# Substitutions in a minibinder against a Lactobacillaceae toxin

The binder covers a patch of a Lactobacillaceae toxin where exposed strands meet two loops. One loop is polar and basic, the other is rich in proline, and the strands display a mix of hydrophobic and positively charged side chains. Nobody has measured binding here: every structure and outcome is a computed prediction.

Target sequence: MGWGREAEVKQVIALVKSNREKWRMSHRRKNMAAMVTLGIDRDEILNEIYAKITWLDYVSGPENDNHTPPIPGPIWVFGLNLEDVECYLKFQIKNENIIFWISVHPAEHALVYPYKR

Starting binder, 87 residues: MYELDGKYEIFTWLYKSPEDGKTYLAFWIDAEDPNVNGLFLIDPETAEIKKFYANYDPDGDPPVETTPSKETKEDFEAILKRVKALQ

Folding the sequences together gives this model.
């Protein structure tokens, strides 16, 4: 992992948080179902993420999509308790610093946080 | 990137296929409806659908190329018209 990854994680989360007005969440069924499970709407979920997320919540990335055809751009994975439920958060930063939240839903397995003790 | 009706996020990019060396316009429709959600590889000049991947899900299993239904083609064409009108 090298010393630069921690700095990179701090930088990416700072960029994400400085672009709150450009956050969009995928309409995938799994994210829509998560709103029901958590009992809050899209804006409330994104506001809670914004209020709580830090670089310590990092799980993995940046990684390119390995599928064929791949979605272009690096993918970042974080974890965060939303409404007391551990959630899997995945995003990409698109052109113009649009933050596209691909995944916002309960984690199916416990997440590992490399920078938490 | 385009947003439609609060229901779709639409992403486009140029994709050079390693299979045939050809460049396609990749057109991903992100939607809750699995019959609408998909990744289309289209001819950049004619917009003809050349390849299609149903229920494209970056958290899921690898996408498998399939043939779009008549309904899926009609939905794609309607969405493409709306995207073009926004340009």
């Amino acid at each position: 992992m090298g010393w630069g990854r921690e700095a990179e994680v701090k930088q990416v989360i700072a960029l994400v948080k400085s672009n709150r007005e450009k956050w969009r969440m995928s309409h995938r069924r799994k994210n829509m179902a998560a709103m029901v499970t958590l009992g809050i709407d899209r804006d409330e979920i994104l506001n809670e993420i914004y209020a709580k997320i830090t670089w310590l919540d990092y799980v993995s990335g940046p990684e390119n999509d390995n599928h064929t055809p791949p979605i272009p751009g690096p993918i970042w994975v974080f974890g965060l308790n939303l409404e007391d439920v551990e959630c899997y958060l995945k995003f990409q930063i698109k052109n113009e610093n649009i933050i596209f939240w691909i995944s916002v839903h309960p984690a199916e397995h416990a997440l590992v946080y490399p920078y938490k003790r | 990137m385009y947003e439609l009706d609060g229901k779709y996020e639409i992403f486009t990019w140029l994709y050079k296929s390693p299979e045939d060396g050809k460049t396609y316009l990749a057109f991903w429709i992100d939607a809750e409806d699995p019959n609408v959600n998909g990744l289309f590889l289209i001819d950049p000049e004619t917009a003809e659908i050349k390849k299609f991947y149903a229920n494209y899900d970056p958290d899921g299993d690898p996408p498998v190329e399939t043939t779009p239904s008549k309904e899926t083609k009609e939905d794609f064409e309607a969405i493409l018209k709306r995207v073009k009108a926004l340009q």

In the starting model, binder M1, E9 and F11 lie against the target strands around R24, K94 and F100. Binder D30 and E32 meet the basic loop at S26 and H27, while binder W13, Y15, W28 and Y56 gather around the target's P69 to P72 stretch. Each candidate makes one substitution in the working design, meaning the best binder so far.

## Candidate 1: G6V

Under G6V, the interface is predicted to become much weaker. This binder loop position only grazes target H27, as either glycine or valine. Nearby, binder M1 loses target R24 and I98, and binder E9 loses target F100. Glycine may permit a backbone shape that positions these neighbors, and it stays.

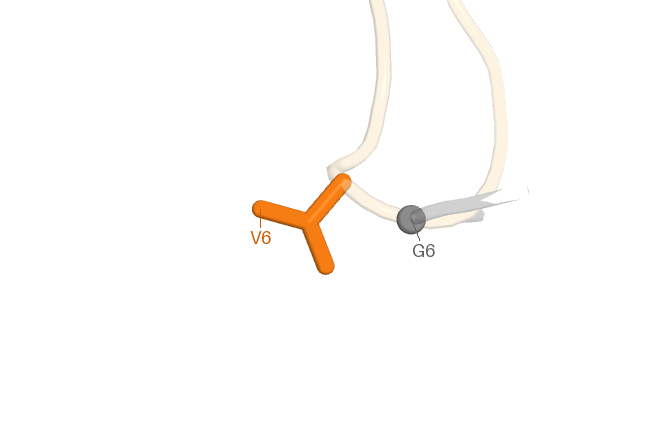
Close-up of G6V, old side chain gray and new orange, with no target residue (blue in these views) near enough to draw. Dashes in these pictures mark polar contacts in a single prediction; some don't hold up in repeat predictions, and the text doesn't count them.

## Candidate 2: G6Q

Given G6Q, the model expects greatly diminished binding. Glutamine finds no lasting partner on the target, and binder M1 and E9 lose the same contacts as with valine. When a branched hydrophobe and a flexible polar residue fare alike, the likelier explanation is that the loop needs glycine's backbone freedom.

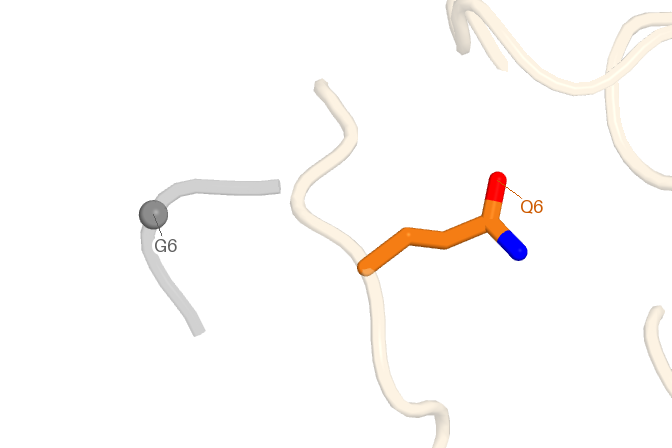
G6Q, with the old binder laid onto the new pose and no target residue near enough to draw.

## Candidate 3: W28Y

W28Y is a large predicted improvement on the working design. On binder strand 3, tryptophan rests against target I71 and F100. Tyrosine keeps I71, gives up F100 and hydrogen bonds to target R28.

Around it, binder W13 gains target I71, binder D30 gains target F100, and binder Y56 hydrogen bonds to target D65, although binder D59 loses target R28. The smaller ring plausibly lets its neighbors settle closer, so its own hydrogen bond need not be the cause. W28Y is carried forward.

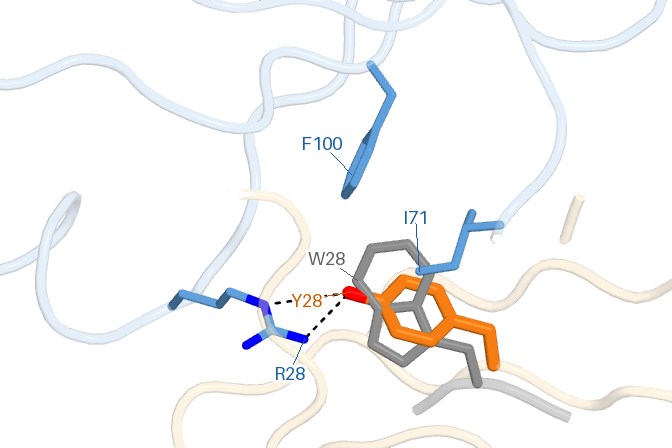
W28Y with target R28, I71 and F100.

## Candidate 4: F11V

The F11V variant is predicted to associate far less readily than the working design. Phenylalanine on binder strand 2 lies against target K94 and F100, whereas valine just brushes K94. Binder M1 picks up target F100, but that apparently cannot replace a ring broad enough to cover both the lysine and its aromatic neighbor. F11 stays.

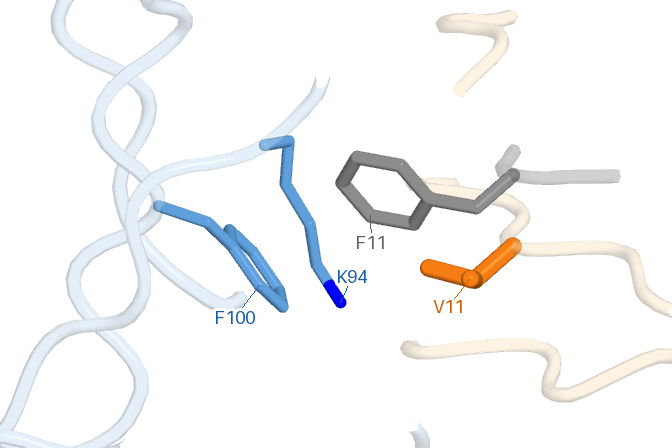
F11V with target K94 and F100.

## Candidate 5: D30E

With D30E, the modelled interface becomes weaker. Aspartate on binder strand 3 hydrogen bonds to target S26 and the H27 backbone, touches F100 and forms a salt bridge with R28. Glutamate keeps the hydrogen bonds and packing but loses the bridge, and target R28 pairs with binder D59. Since the charge is unchanged, the extra methylene probably fits this site less well.

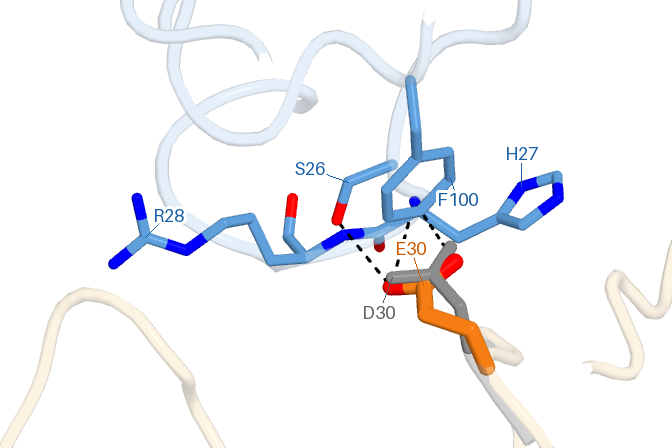
D30E with target S26, H27, R28 and F100.

## Candidate 6: W13I

For W13I, the model expects sharply diminished binding. Tryptophan on binder strand 2 spans target I71 and P72, while isoleucine reaches only P72. Binder F11 also trades target F100 for I71. A short side chain branched near the backbone seems unable to fill this space without disturbing the packing next door.

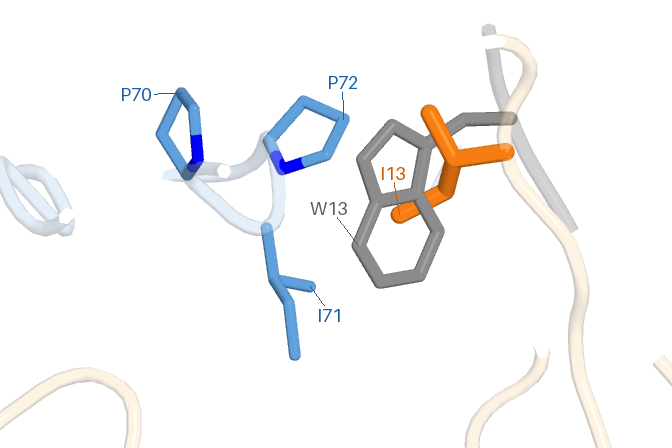
W13I with target P70, I71 and P72.

## Candidate 7: Y56W

Y56W is a predicted step back from the working design. This binder loop tyrosine lies against target H67, P69 and I71. It hydrogen bonds to target D65 and the P69 backbone, and its own backbone bonds to target R28. Tryptophan retains only the packing with H67 and I71, which suggests that a larger ring cannot reproduce tyrosine's polar geometry.

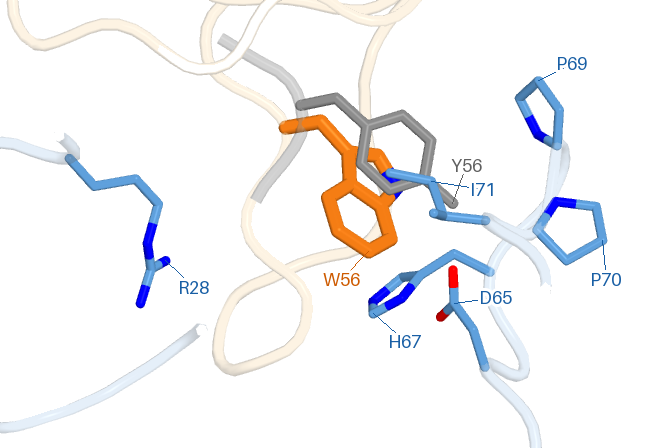
Y56W with target R28, D65, H67, P69, P70 and I71.

## Candidate 8: A31Y

The A31Y variant is expected to associate less readily than the working design. Alanine, in a binder loop, has only glancing contact with target H27 and R28, and tyrosine merely skims H27. The backbone of binder K7 gains a hydrogen bond to target H27, so the contacts do not readily explain the decline.

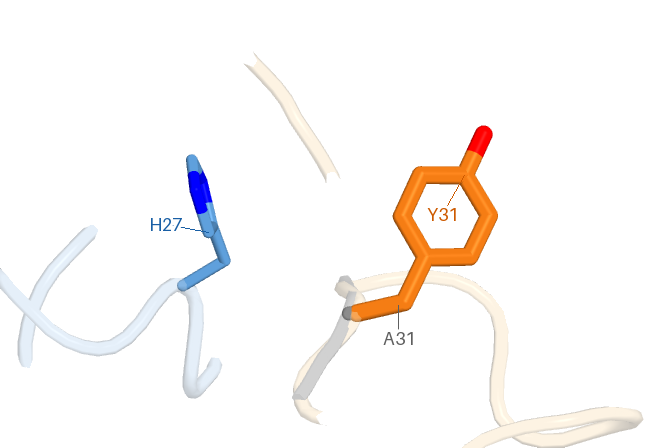
A31Y with target H27.

## Candidate 9: E9I

Under E9I, the interface is predicted to become stronger. Glutamate on binder strand 2 touches target R24, H27 and F100, with a salt bridge to R24 and a hydrogen bond to H27. Isoleucine keeps only the packing against H27 and F100.

However, binder E3 takes over the bridge to target R24, and binder L39 gains target I71. An uncharged, beta-branched residue may suit both the strand and the neighboring rings, while another acid satisfies the arginine. E9I joins W28Y in the working design.

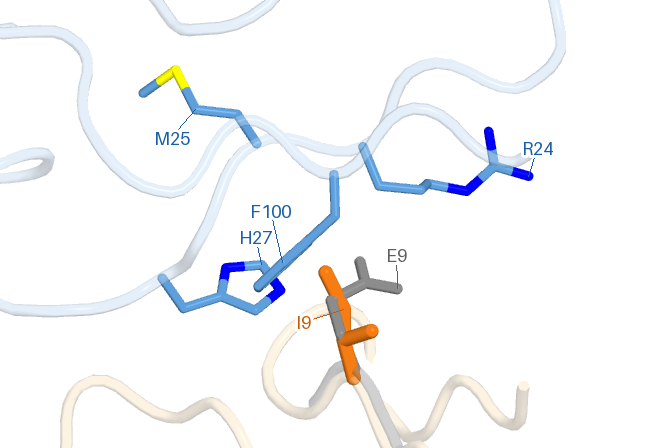
E9I with target R24, M25, H27 and F100.

## Candidate 10: G60Q

Given G60Q, the model expects essentially unaltered binding. Glycine and glutamine both sit at the fringe of target H67, and no other contacts shift. Unlike position 6, this binder loop position appears to have room for a side chain, but glutamine adds nothing and is not kept.

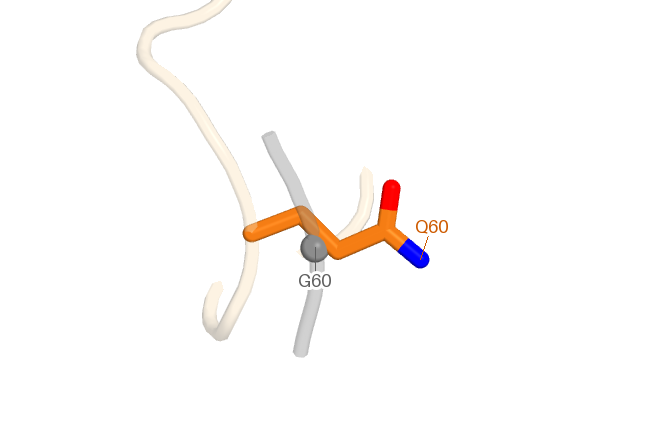
G60Q, with no target residue near enough to draw.

## Candidate 11: Y8F

Y8F comes out about level with the working design in the prediction. On binder strand 2, either ring makes only marginal contact with target H27, so the hydroxyl seems dispensable. Binder L39 loses target I71 at no evident cost. The working design keeps Y8.

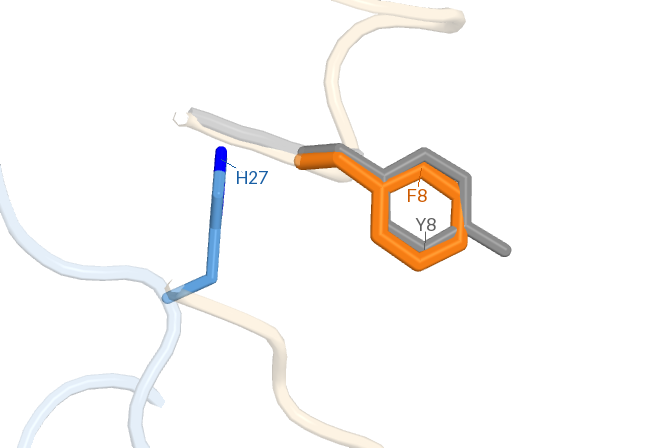
Y8F with target H27.

## Candidate 12: L41W

The L41W variant is predicted to associate less readily than the working design. Leucine on binder strand 4 just reaches target P69, while tryptophan holds no consistent target contact. Binder Y56 shifts from target P69 toward H67, and binder L39 and D59 lose their packing with target I71 and K90, respectively. The added bulk probably disturbs its neighbors.

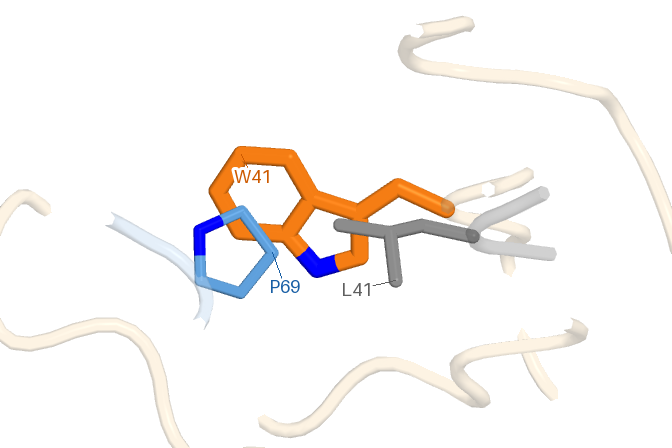
L41W with target P69.

## Candidate 13: I9T

With I9T, the modelled interface becomes neither clearly stronger nor weaker. Threonine keeps target F100 but lets go of H27. Binder D30 also loses its salt bridge to target R28, so that bridge alone may not be decisive. Threonine is uncharged and beta-branched like isoleucine, and those traits may matter more here than hydrophobicity. I9 stays.

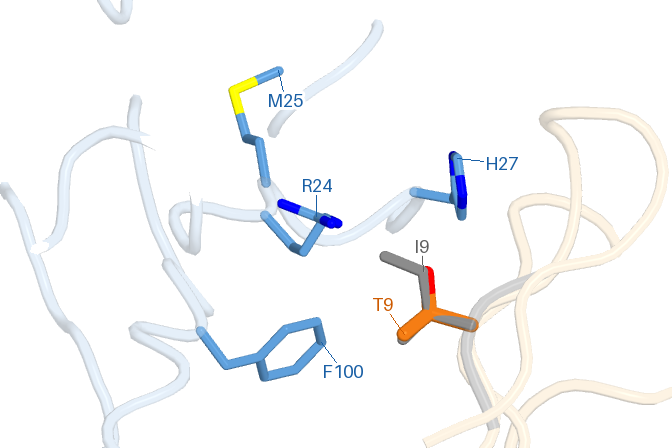
I9T with target R24, M25, H27 and F100.

## Candidate 14: D30L

For D30L, the model expects greatly diminished binding. Leucine retains target F100 but loses the hydrogen bonds to S26 and the H27 backbone, along with the R28 salt bridge. The backbone bond from binder E32 to target H27 also goes, as does the bond from binder Y28 to target R28. Aspartate appears to organize a polar network that a hydrocarbon of similar shape cannot support.

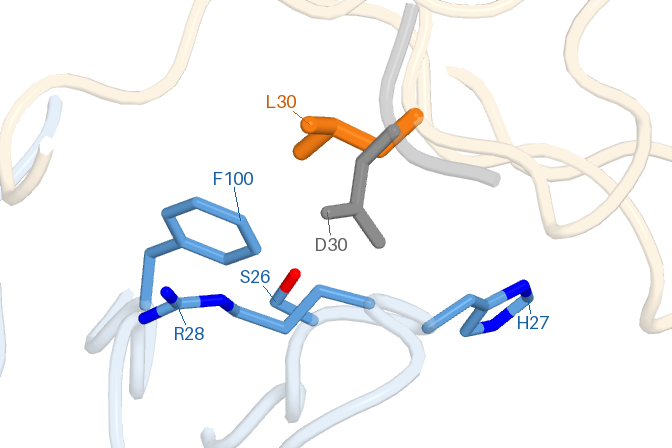
D30L with target S26, H27, R28 and F100.

## Candidate 15: L41Y

L41Y is a predicted regression from the working design. Tyrosine makes fuller contact with target P69 than leucine does, but binder L39 loses target P69 and I71, and binder Y56 loses its backbone bond to target R28. As with tryptophan, a large ring here seems to unsettle the surrounding residues.

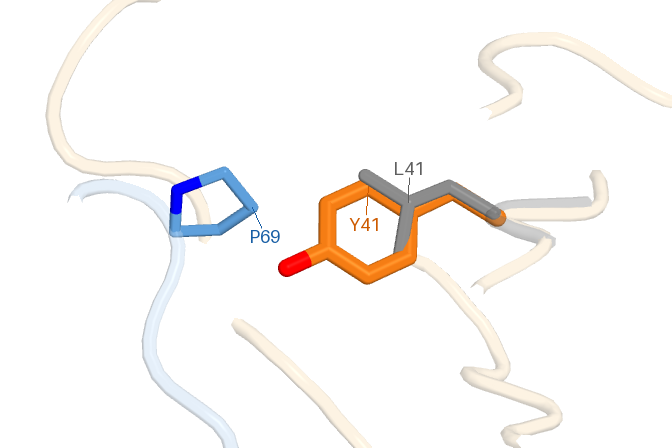
L41Y with target P69.

## Candidate 16: Y28F

The Y28F variant is expected to associate about as readily as the working design. Phenylalanine keeps target I71 and drops the hydrogen bond to target R28, with no other contact changes. This isolates the hydroxyl, and suggests that the gain from W28Y comes mainly from the smaller ring. Y28 is retained.

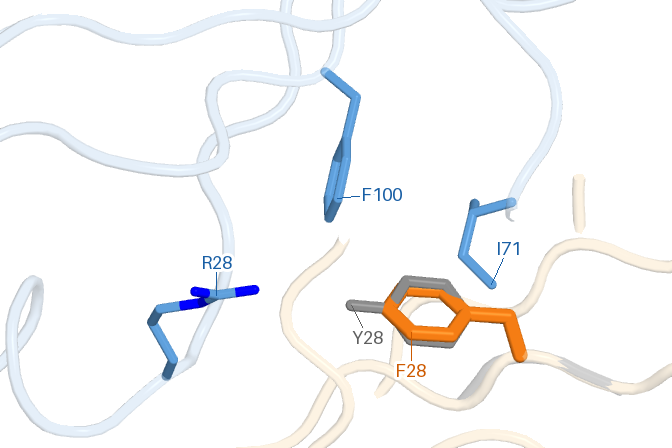
Y28F with target R28, I71 and F100.

## Candidate 17: P63H

Under P63H, the interface is predicted to become weaker. Proline in this binder loop rests against target H67, which histidine hardly reaches. Binder L39 also loses target I71, and binder Y56 loses its packing with target P69. Proline may provide both a compact contact surface and the stiffness that holds the loop in place.

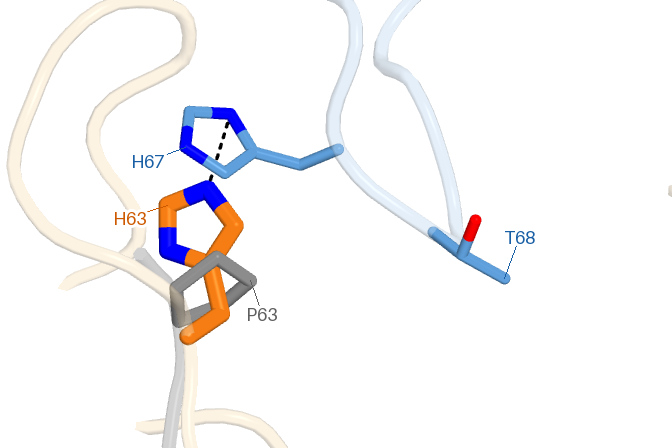
P63H with target H67 and T68.

## Candidate 18: D59E

Given D59E, the model expects binding to stay about the same. Aspartate in this binder loop touches target K90 and forms a salt bridge with it. Glutamate loses the bridge but lies against both target K90 and I75, so extra packing may offset the lost ion pair. D59 stays.

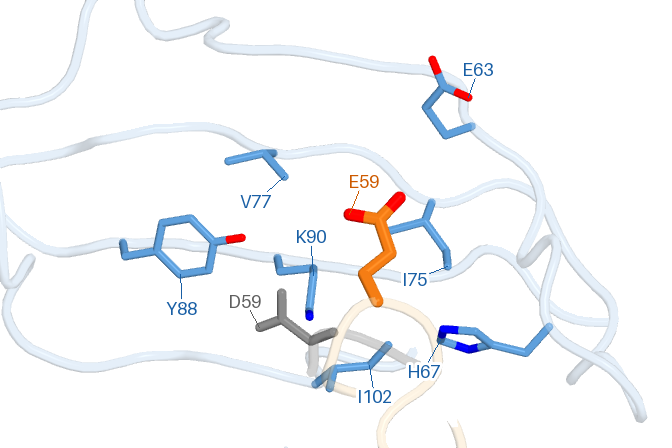
D59E with surrounding target residues, including I75, Y88, K90 and I102.

## Candidate 19: W13M

W13M brings no clear predicted change from the working design. Methionine covers target I71 and P72, as tryptophan does. Contacts elsewhere shift both ways: binder Y28 gains target F100, for example, while binder Y56 loses its packing with target P69. Read alongside W13I, this suggests that position 13 needs reach more than aromaticity. W13 is retained.

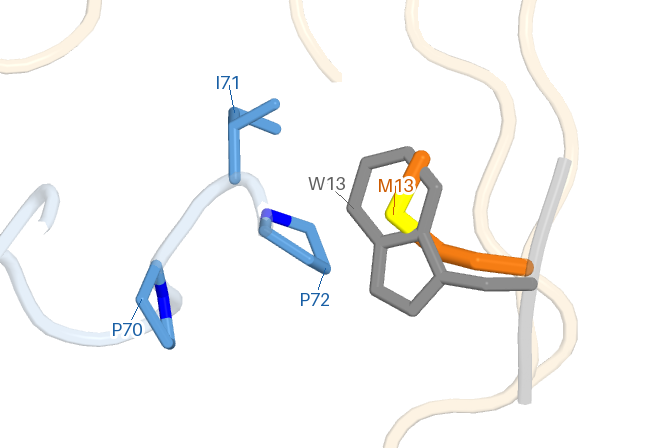
W13M with target P70, I71 and P72.

## The final design

The best design overall is candidate 9, which carries W28Y and E9I. It is predicted to bind far better than the starting binder, and its interface is modelled with confidence.

Final sequence: MYELDGKYIIFTWLYKSPEDGKTYLAFYIDAEDPNVNGLFLIDPETAEIKKFYANYDPDGDPPVETTPSKETKEDFEAILKRVKALQ

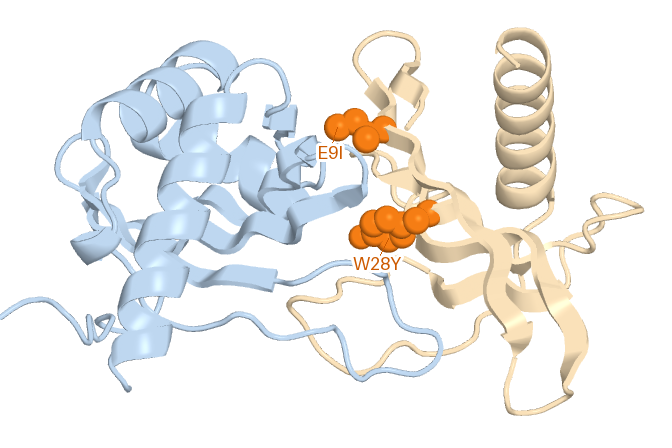
The final complex, target pale blue and binder pale orange, with the W28Y and E9I side chains as orange spheres.

## What this target wants from a binder

Over the target's I71, P72, K94 and F100, the predictions favor side chains of the right size and reach. That means phenylalanine at binder position 11, a long residue such as tryptophan or methionine at 13, and a single aromatic ring at 28. At position 9 they favor isoleucine or threonine over glutamate, with binder E3 available to pair with target R24.

The target's loops appear to call for precise polar geometry. The predictions favor aspartate at binder position 30, facing target S26, H27 and R28, and tyrosine at 56, facing target D65 and the P69 backbone. They also favor keeping binder G6 and P63, probably for the loop shapes they support.

The changes to avoid, according to the model, are short branched residues at binder positions 11 and 13, a longer or nonpolar residue at 30, tryptophan at 28 or 56, and bulky aromatics at the peripheral positions 31 and 41. Binder positions 8, 59 and 60 tolerate the substitutions tried, with no predicted gain.